# A Nanobody Against a Nitrogen-Fixing NifU Domain Protein

The target is the bacterial nitrogen-fixing NifU domain protein, possibly one domain of a longer chain.

Target sequence: MREQVEKALDTVRPILQADGGYVELVNILPSGIVQVRMSGACKGCPMAQMTLKSSIERAVKKMVPGIKAVEAV

Starting nanobody, numbered sequentially along the chain: QVQLVESGGGLVQAGGSLRLSCAASGFTFPINMMGWYRQAPGKEREFVAAIDAIDGTTYYADSVKGRFTISRDNAKNTVYLQMNSLKPEDTAVYYCAVEVIRRTGRPRLEEYWGQGTQVTVSS

The predicted pose of the binder on its target:
């Protein structure tokens, strides 16, 4: 499962890297929640953060069966 | 050419209501997120509300929860902000914003802004 989640995160990393940011896998909870840390990108723009997090969640749920949501920590 | 056209601002007494609209046109990629920011004189621009254009999830700043409602016309790329129980502290220029993930070439997040519409709430 962790390998599959990392592969899903790799599909969205280019978007974050274009603005100097990154995403790191922190944990996968038994409940099906994936916890990620996003840093450095999207200076002062909550909608950009919301959009990136939504895109990450959509990618992970599509590629990894059993994942219910993605949380930023 | 991309355009965001805001409307619906104006002067209203405290306790009143206004409905803002933002019509988006000229986008060659599907819109990911639509929403509103506001900026009062001498203050930093602050987030107000957003709606995910794909799944309809809504987001609100704490200061407007229960008073403002964001919605979207699925057919028209238009986002609305219904503002009820307005207070003098809601006085600001309101800006429409749109987020697009462009996937052709190098994937990027692109952000577009409207010109702003004035909302003034008198006591």
């Amino acid at each position: 499962m962790r390998e599959q989640v990392e592969k899903a995160l790799d599909t969205v990393r280019p978007i974050l890297q274009a603005d100097g940011g990154y995403v790191e896998l922190v944990n996968i909870l038994p409940s099906g929640i994936v916890q990620v840390r996003m840093s450095g990108a999207c200076k002062g723009c909550p909608m950009a953060q919301m959009t990136l997090k939504s895109s990450i969640e959509r990618a992970v749920k599509k590629m990894v069966p059993g994942i219910k949501a993605v949380e930023a920590v | 050419q991309v355009q965001l056209v805001e409307s619906g601002g104006g002067l209203v007494q405290a306790g009143g209501s206004l409905r803002l609209s933002c019509a988006a046109s000229g986008f060659t990629f599907p819109i990911n997120m639509m929403g509103w920011y506001r900026q009062a004189p001498g203050k930093e621009r602050e987030f107000v509300a957003a709606i995910d254009a794909i799944d309809g999830t809504t987001y609100y700043a704490d200061s407007v929860k229960g008073r403002f409602t964001i919605s979207r016309d699925n057919a028209k790329n238009t986002v609305y902000l219904q503002m009820n129980s307005l207070k003098p502290e809601d006085t600001a220029v309101y800006y429409c914003a749109v987020e697009v993930i462009r996937r052709t070439g190098r994937p990027r997040l692109e952000e577009y802004w409207g010109q702003g519409t004035q909302v003034t709430v008198s006591s």

The structures and binding effects described here are computed, not measured; plausible as they are, they remain predictions.

## The methionine patch and Pro14

The first mutant combines Met34Leu + Asp55Lys + Tyr59Asn + Ala97Leu. In the starting design, Met34 (CDR1) only grazes the target's Met47, while Ala97 (CDR3) sits against it. In CDR2, Asp55 forms a salt bridge with the target's Arg58 and Tyr59 covers Met50. The verdict on the four swaps is strongly reduced predicted binding, and the starting design stays the incumbent. The model finds no reliable pose, so no new contacts can be read. Lysine at 55 would put like charge near Arg58, a plausible but unisolated cause.

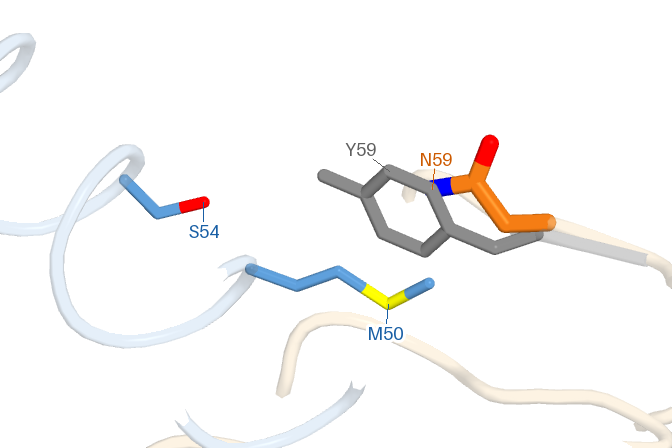
Tyr59Asn laid onto the earlier design's pose, with the old side chain gray, the new one orange, and the target's Met50 and Ser54 blue. These views use one predicted model apiece and draw its polar contacts as dashes; the text goes by what most predictions agree on, which may be fewer bonds.

Next comes Met34Thr + Pro107Phe. Met34 touches Met47 lightly, and Pro107, in CDR3, rests on the target's Pro14. Flagging this mutant: it is predicted to be looser than the incumbent, which is kept. Thr34 still brushes Met47, and Phe107 covers Ile15 as well as Pro14. The contacts therefore don't explain the loss.

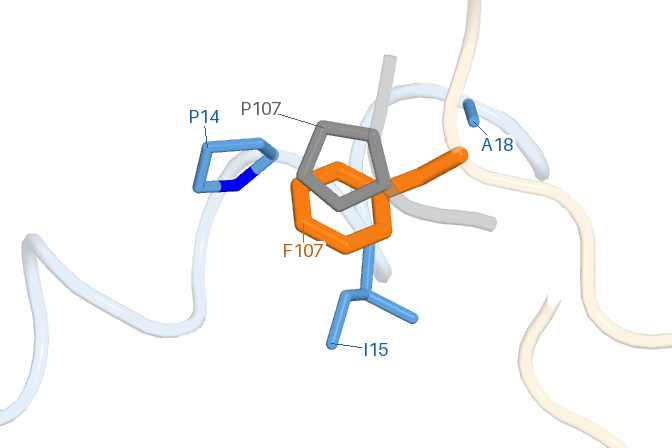
Pro107Phe beside the target's Pro14, Ile15 and Ala18.

The following mutant pairs Ile101Val + Pro107Asn, both in CDR3. Ile101 nestles against the target's Ile15 and Thr51; Pro107 again lies on Pro14. Against the target, the double mutant is predicted to perform far worse than the incumbent, which stands. No dependable pose emerges. One possible reason is that valine is smaller than isoleucine and asparagine more polar than proline, so both swaps would weaken apolar contact.

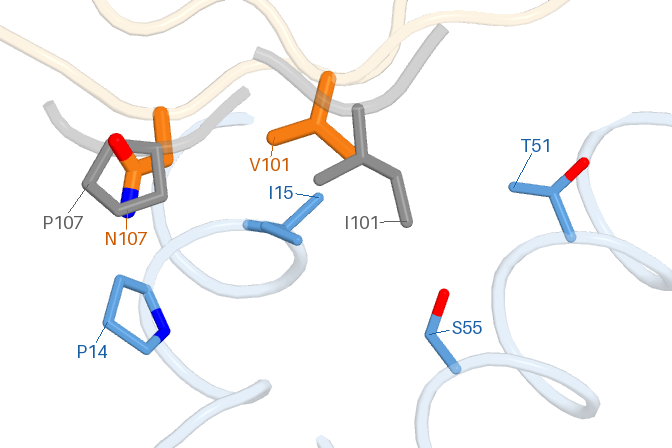
Pro107Asn and Ile101Val with the target's Pro14, Ile15, Thr51 and Ser55.

## Arg58, Thr51 and the CDR3 contacts

Ile54Gln + Leu109Met joins a CDR2 swap to one in CDR3. Ile54 lies along the target's Arg58, and Leu109 fills a site lined by Ala48, Thr51 and Leu52. Basically, the pair pushes predicted binding sharply downward, so neither swap is carried forward. The binding pose is no longer trustworthy. Methionine is apolar like leucine, and nothing in the contacts says which swap does the damage.

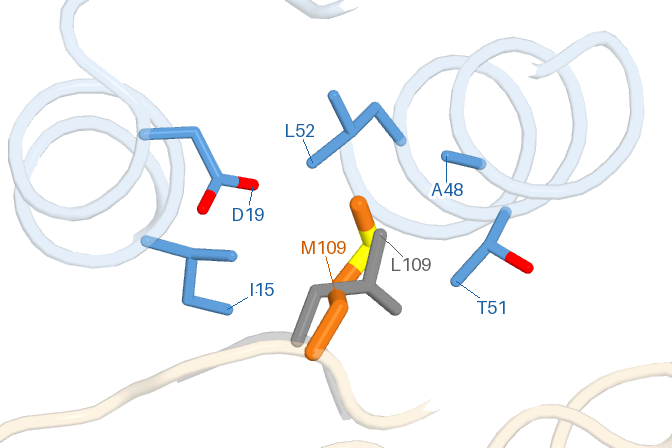
Leu109Met near the target's Ile15, Asp19, Ala48, Thr51 and Leu52.

Tyr59Arg + Pro107Lys tries two basic side chains, at the sites facing Met50 and Pro14. Scoring the mutant suggests poorer predicted binding to the target, and the incumbent remains. Arg59 still contacts Met50, but Lys107 moves from Pro14 to Ile15. Elsewhere, Glu99 gains hydrogen bonds to Thr51 and to the backbone of Ala48 while losing its packing on Ala48; Phe47 loses Met50, and Asp55 loses its salt bridge with Arg58. Charged side chains may suit these apolar neighbors poorly.

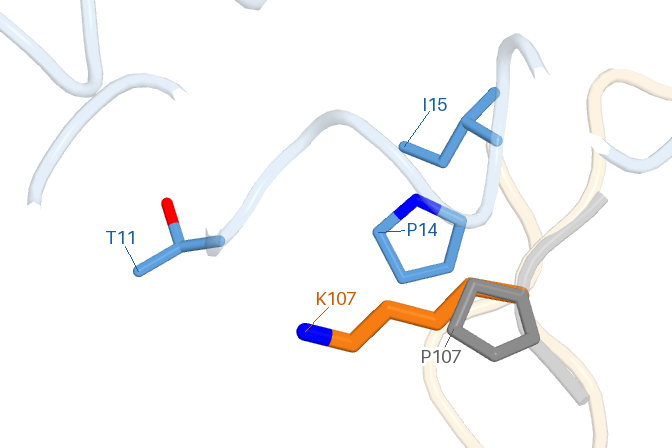
Pro107Lys with the target's Thr11, Pro14 and Ile15.

Now consider Met33Glu + Arg108Tyr. Met33, in CDR1, is buried among the target's Met47, Met50 and Thr51; Arg108, in CDR3, skims Ile15 and Ala18. Let's talk about the outcome: the pair is predicted to hurt binding badly, and the incumbent is unchanged. The model cannot place the mutant with confidence. An acidic side chain beside two methionines is a likely problem, though Arg108Tyr could contribute.

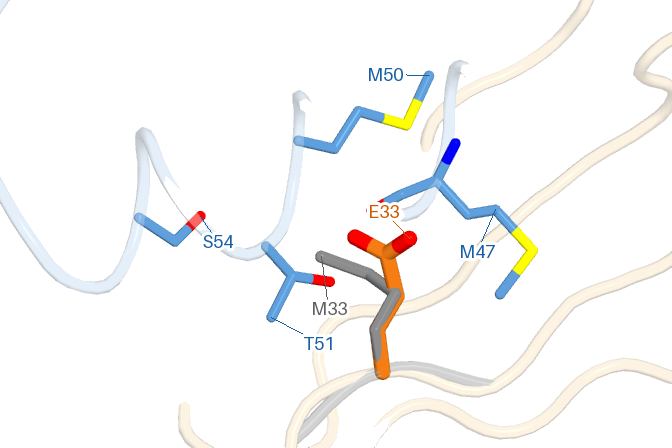
Met33Glu laid onto the earlier design's pose, with the target's Met47, Met50, Thr51 and Ser54.

## Positions 52, 97, 99 and 111

Asp52Asn + Glu99Asn replaces two acids with their neutral relatives. Asp52 (CDR2) hydrogen-bonds to the target's Ser54 and forms a salt bridge with Arg58; Glu99 (CDR3) lies over Met47, Ala48 and Thr51. The verdict on the pair is improved predicted binding, and both swaps enter the new incumbent. Asn52 keeps the Ser54 hydrogen bond. Asn99 keeps Met47 and Thr51, adding a hydrogen bond to Thr51. The salt bridges from positions 52 and 55 to Arg58 are gone, so the contacts only partly explain the gain; a neutral polar group may simply suit Thr51 better.

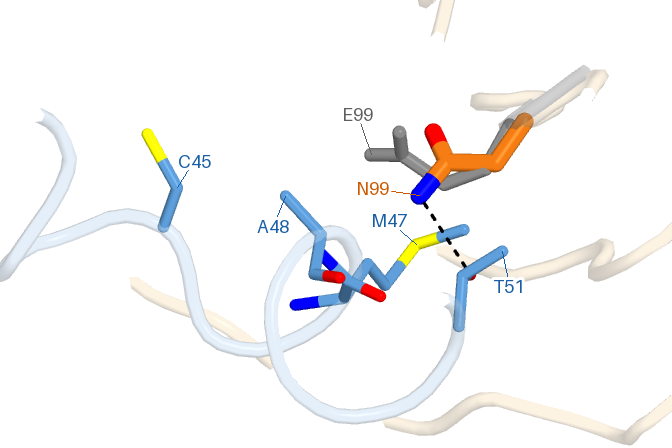
Glu99Asn with the target's Cys45, Met47, Ala48 and Thr51.

On that background comes Ala97Asn + Glu111Met, both in CDR3. Ala97 sits on Met47, which Glu111 only brushes. Flagging this mutant: it is predicted to be tighter than the incumbent, and both swaps are carried forward. Asn97 still covers Met47, while Met111 now settles against the target's Cys45. An apolar side chain probably suits that spot better than an acid, but the two swaps are not separated.

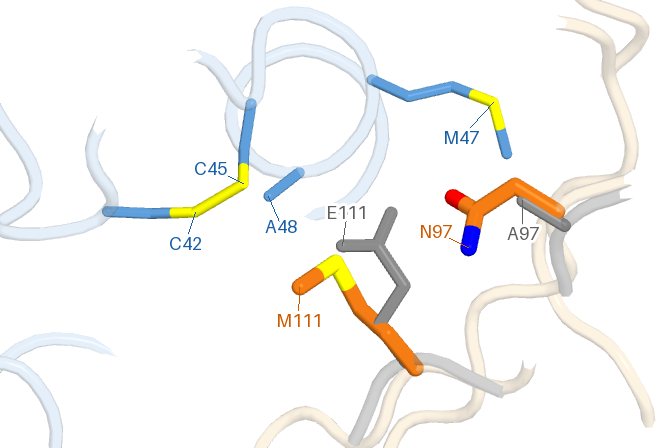
Glu111Met and Ala97Asn near the target's Cys42, Cys45, Met47 and Ala48.

## Arg58 and the Ile15 edge

Ile54Trp + Arg103Tyr widens the side chain facing Arg58 and alters a CDR3 arginine that lightly touches the target's Thr11 and Ile15. Against the target, this mutant is predicted to perform worse than the incumbent, which is retained. Trp54 still covers Arg58, and Tyr103 grazes only Ile15. The lost touch on Thr11 is small, so the contacts give little explanation.

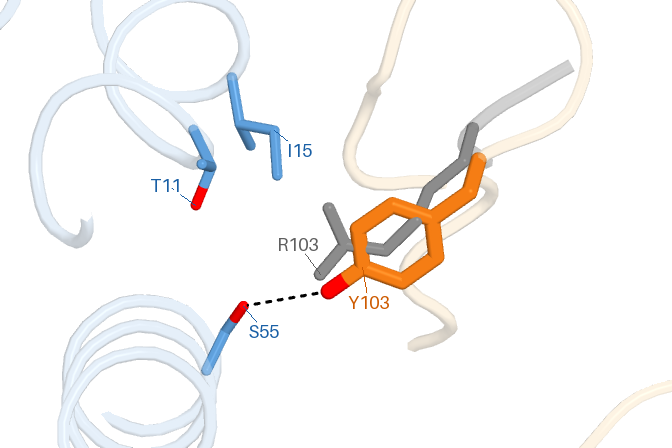
Arg103Tyr with the target's Thr11, Ile15 and Ser55.

Gly35Ile + Tyr59Arg + Asn97Tyr + Pro107Ile changes four sites. Gly35 (CDR1) just reaches Met47, Tyr59 covers Met50, Asn97 sits on Met47, and Pro107 meets Pro14. Basically, the combination pushes predicted binding far downward, and the incumbent holds. No pose can be relied on. Larger side chains at 35 and 97 may crowd the Met47 area, but the four effects cannot be separated.

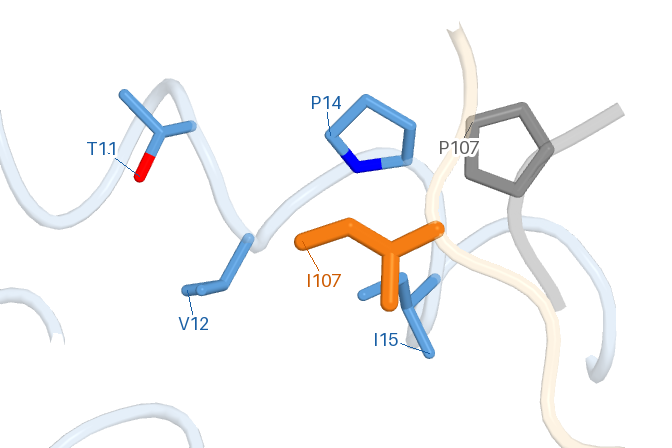
Pro107Ile laid onto the earlier design's pose, with the target's Thr11, Val12, Pro14 and Ile15.

Another fourfold mutant carries Asn32Ile + Tyr59Thr + Pro107Leu + Leu109Ser. The old residues contact, in order, Thr51; Met50; Pro14; and the trio Ala48, Thr51 and Leu52. Scoring it suggests much poorer predicted binding, so nothing is carried forward. Ile32 and Thr59 keep their contacts, and Leu107 shifts to Ile15. Ser109 only skims Ile15, Asp19 and Leu52, Met111 loses Cys45, and Asp55 lies near the like-charged Glu57. The small serine probably leaves its site underfilled.

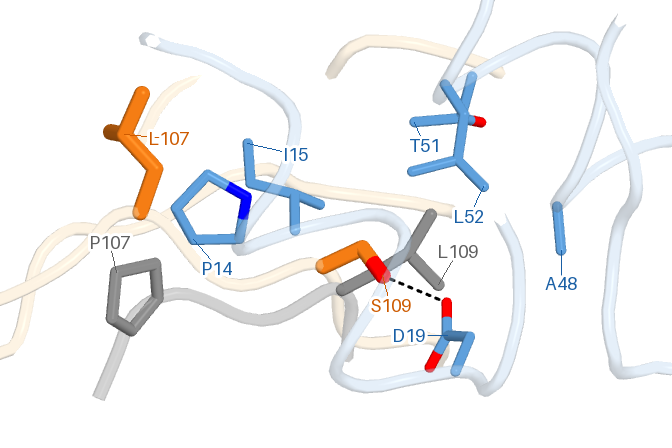
Leu109Ser and Pro107Leu with the target's Pro14, Ile15, Asp19, Ala48, Thr51 and Leu52.

Ile54Trp returns, now with Arg106Asn. Ile54 lies against Arg58, while Arg106, in CDR3, has no steady target contact. Let's talk about this pair: it is predicted to leave binding about the same, and the incumbent stays. Trp54 still covers Arg58, and Asn106 remains without a steady contact. The flat aromatic ring seems to be an adequate replacement for isoleucine over the arginine.

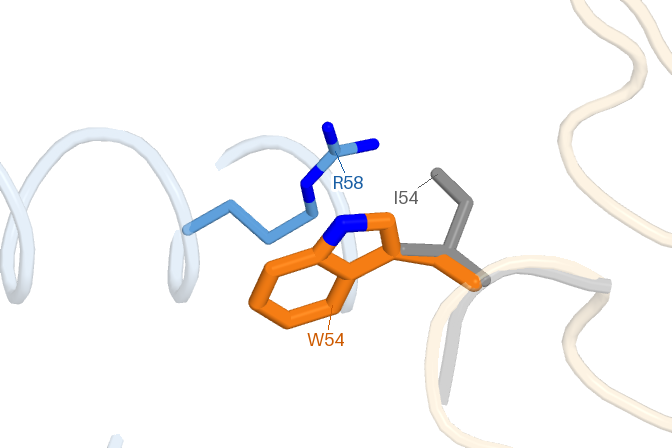
Ile54Trp facing the target's Arg58.

## CDR1 and CDR2 over Met47 and Met50

Met33Phe + Gly35Asp changes two CDR1 neighbors. Met33 contacts Met47, Met50 and Thr51; Gly35 lightly meets Met47. The verdict on the pair is severely reduced predicted binding, with the incumbent unchanged. The pose is again unreliable. Phenylalanine is apolar but differently shaped, whereas aspartate brings charge toward a methionine; the latter is an easy suspect, not a proven one.

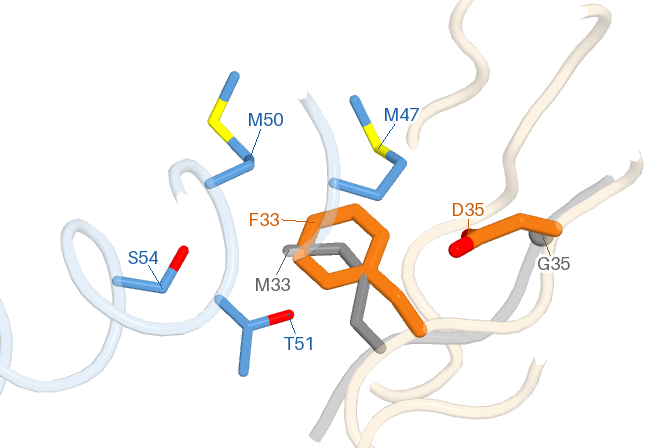
Met33Phe and Gly35Asp with the target's Met47, Met50, Thr51 and Ser54.

In Gly35Thr + Pro107Arg, the glycine beside Met47 gains a side chain and the proline on Pro14 becomes basic. Flagging this mutant: it is predicted to be far looser than the incumbent, which is kept. The model offers no firm placement. Threonine's added bulk at 35 may be hard to accommodate, though Pro107Arg could share the blame.

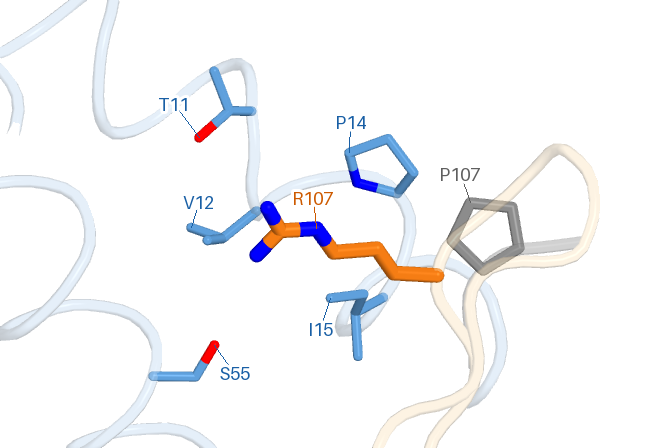
Pro107Arg laid onto the earlier design's pose, with the target's Thr11, Val12, Pro14, Ile15 and Ser55.

Ala50Val + Arg106Gly pairs a CDR2 residue seated on Met47 with the CDR3 arginine that lacks a steady contact. Against the target, the mutant is predicted to perform far worse than the incumbent, which survives. Val50 touches both Met47 and Met50, but Met33 loses Met47. Valine's extra size may displace Met33, although that seems a modest change for so large a loss.

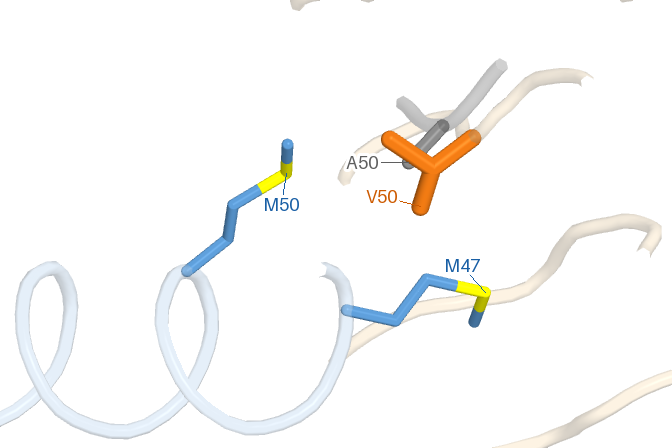
Ala50Val with the target's Met47 and Met50.

## Thr51 and Leu52, facing positions 32 and 109

Asn32Lys + Leu109Val alters the CDR1 residue on Thr51 and the CDR3 residue over Ala48, Thr51 and Leu52. Basically, the pair pushes predicted binding downward, and the incumbent is retained. Lys32 still meets Thr51 but comes near the like-charged Arg58. Val109 loses Ala48, and Met33 loses Thr51, while Arg106 gains Ala18. Charge repulsion and the smaller valine are both plausible causes.

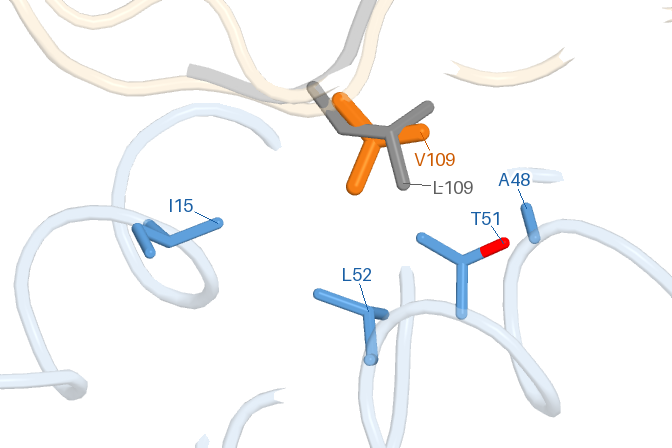
Leu109Val with the target's Ile15, Ala48, Thr51 and Leu52.

Asn32Asp + Ile54Trp + Arg106Asn + Leu109Arg revisits four sites: 32 on Thr51, 54 on Arg58, 106 without steady contact, and 109 over Ala48, Thr51 and Leu52. Scoring the mutant suggests better predicted binding to the target, and all four swaps join the new incumbent. Arg109 keeps its three contacts and adds a salt bridge with the target's Asp19. Asp32 only skims Thr51, Trp54 stays on Arg58, and Ile101 gains Ser55. Against that, Asn99 loses its Thr51 hydrogen bond, Pro107 leaves Pro14, and two like-charged pairs appear: Asp55 near Glu57, and Arg103 near Arg58. Since Ile54Trp + Arg106Asn made little difference earlier, the gain more likely involves Asn32Asp, Leu109Arg or both, with the new salt bridge a reasonable explanation.

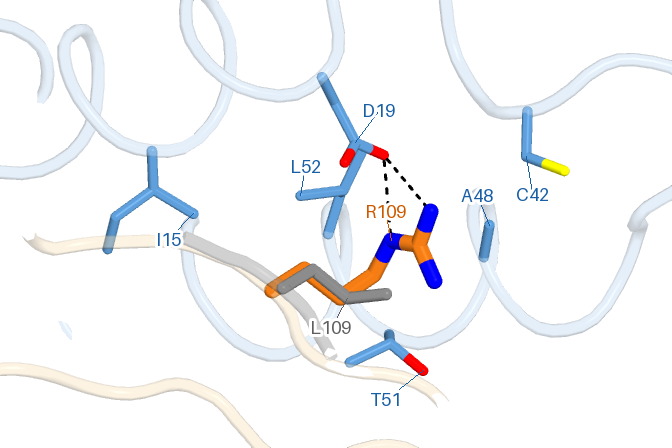
Leu109Arg with the target's Ile15, Asp19, Cys42, Ala48, Thr51 and Leu52.

This last incumbent is the overall best, predicted to bind far better than the starting nanobody.

Final nanobody: QVQLVESGGGLVQAGGSLRLSCAASGFTFPIDMMGWYRQAPGKEREFVAAINAWDGTTYYADSVKGRFTISRDNAKNTVYLQMNSLKPEDTAVYYCNVNVIRRTGNPRREMYWGQGTQVTVSS

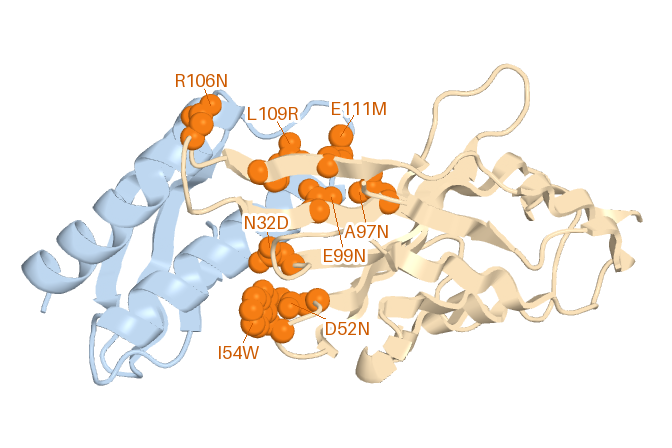
The whole final complex, with the target pale blue, the binder pale orange, and side chains that differ from the start shown as orange spheres.

## What this target wants from a binder

The predictions favor an apolar center over the target's Met47 and Met50, with Met33, Ala50, Tyr59 and the framework residues Tyr37 and Phe47 in place. Glutamate or phenylalanine at 33, valine at 50, and asparagine, arginine or threonine at 59 all appear in weaker mutants, though always alongside other swaps. Gly35 is best left small: every larger residue tried there accompanies a large loss.

Around this center, neutral polar side chains do well. Asn52 meets Ser54, Asn99 meets Thr51, and Asn97 covers Met47, where leucine and tyrosine feature in failed combinations. Apolar Met111 suits Cys45. At 109, a long basic side chain can reach Asp19 while still covering Ala48, Thr51 and Leu52; methionine, serine and valine all come with losses.

Over Arg58, isoleucine and tryptophan at 54 look interchangeable, while added positive charge nearby, as with lysine at 32 or 55, is best avoided. Ile101 is worth keeping against Ile15 and Thr51. Pro107 also merits caution, since every replacement tried there accompanies a loss, yet the final design no longer relies on its contact with Pro14. Most of these lessons come from combined swaps, so single changes would be the clearest next test.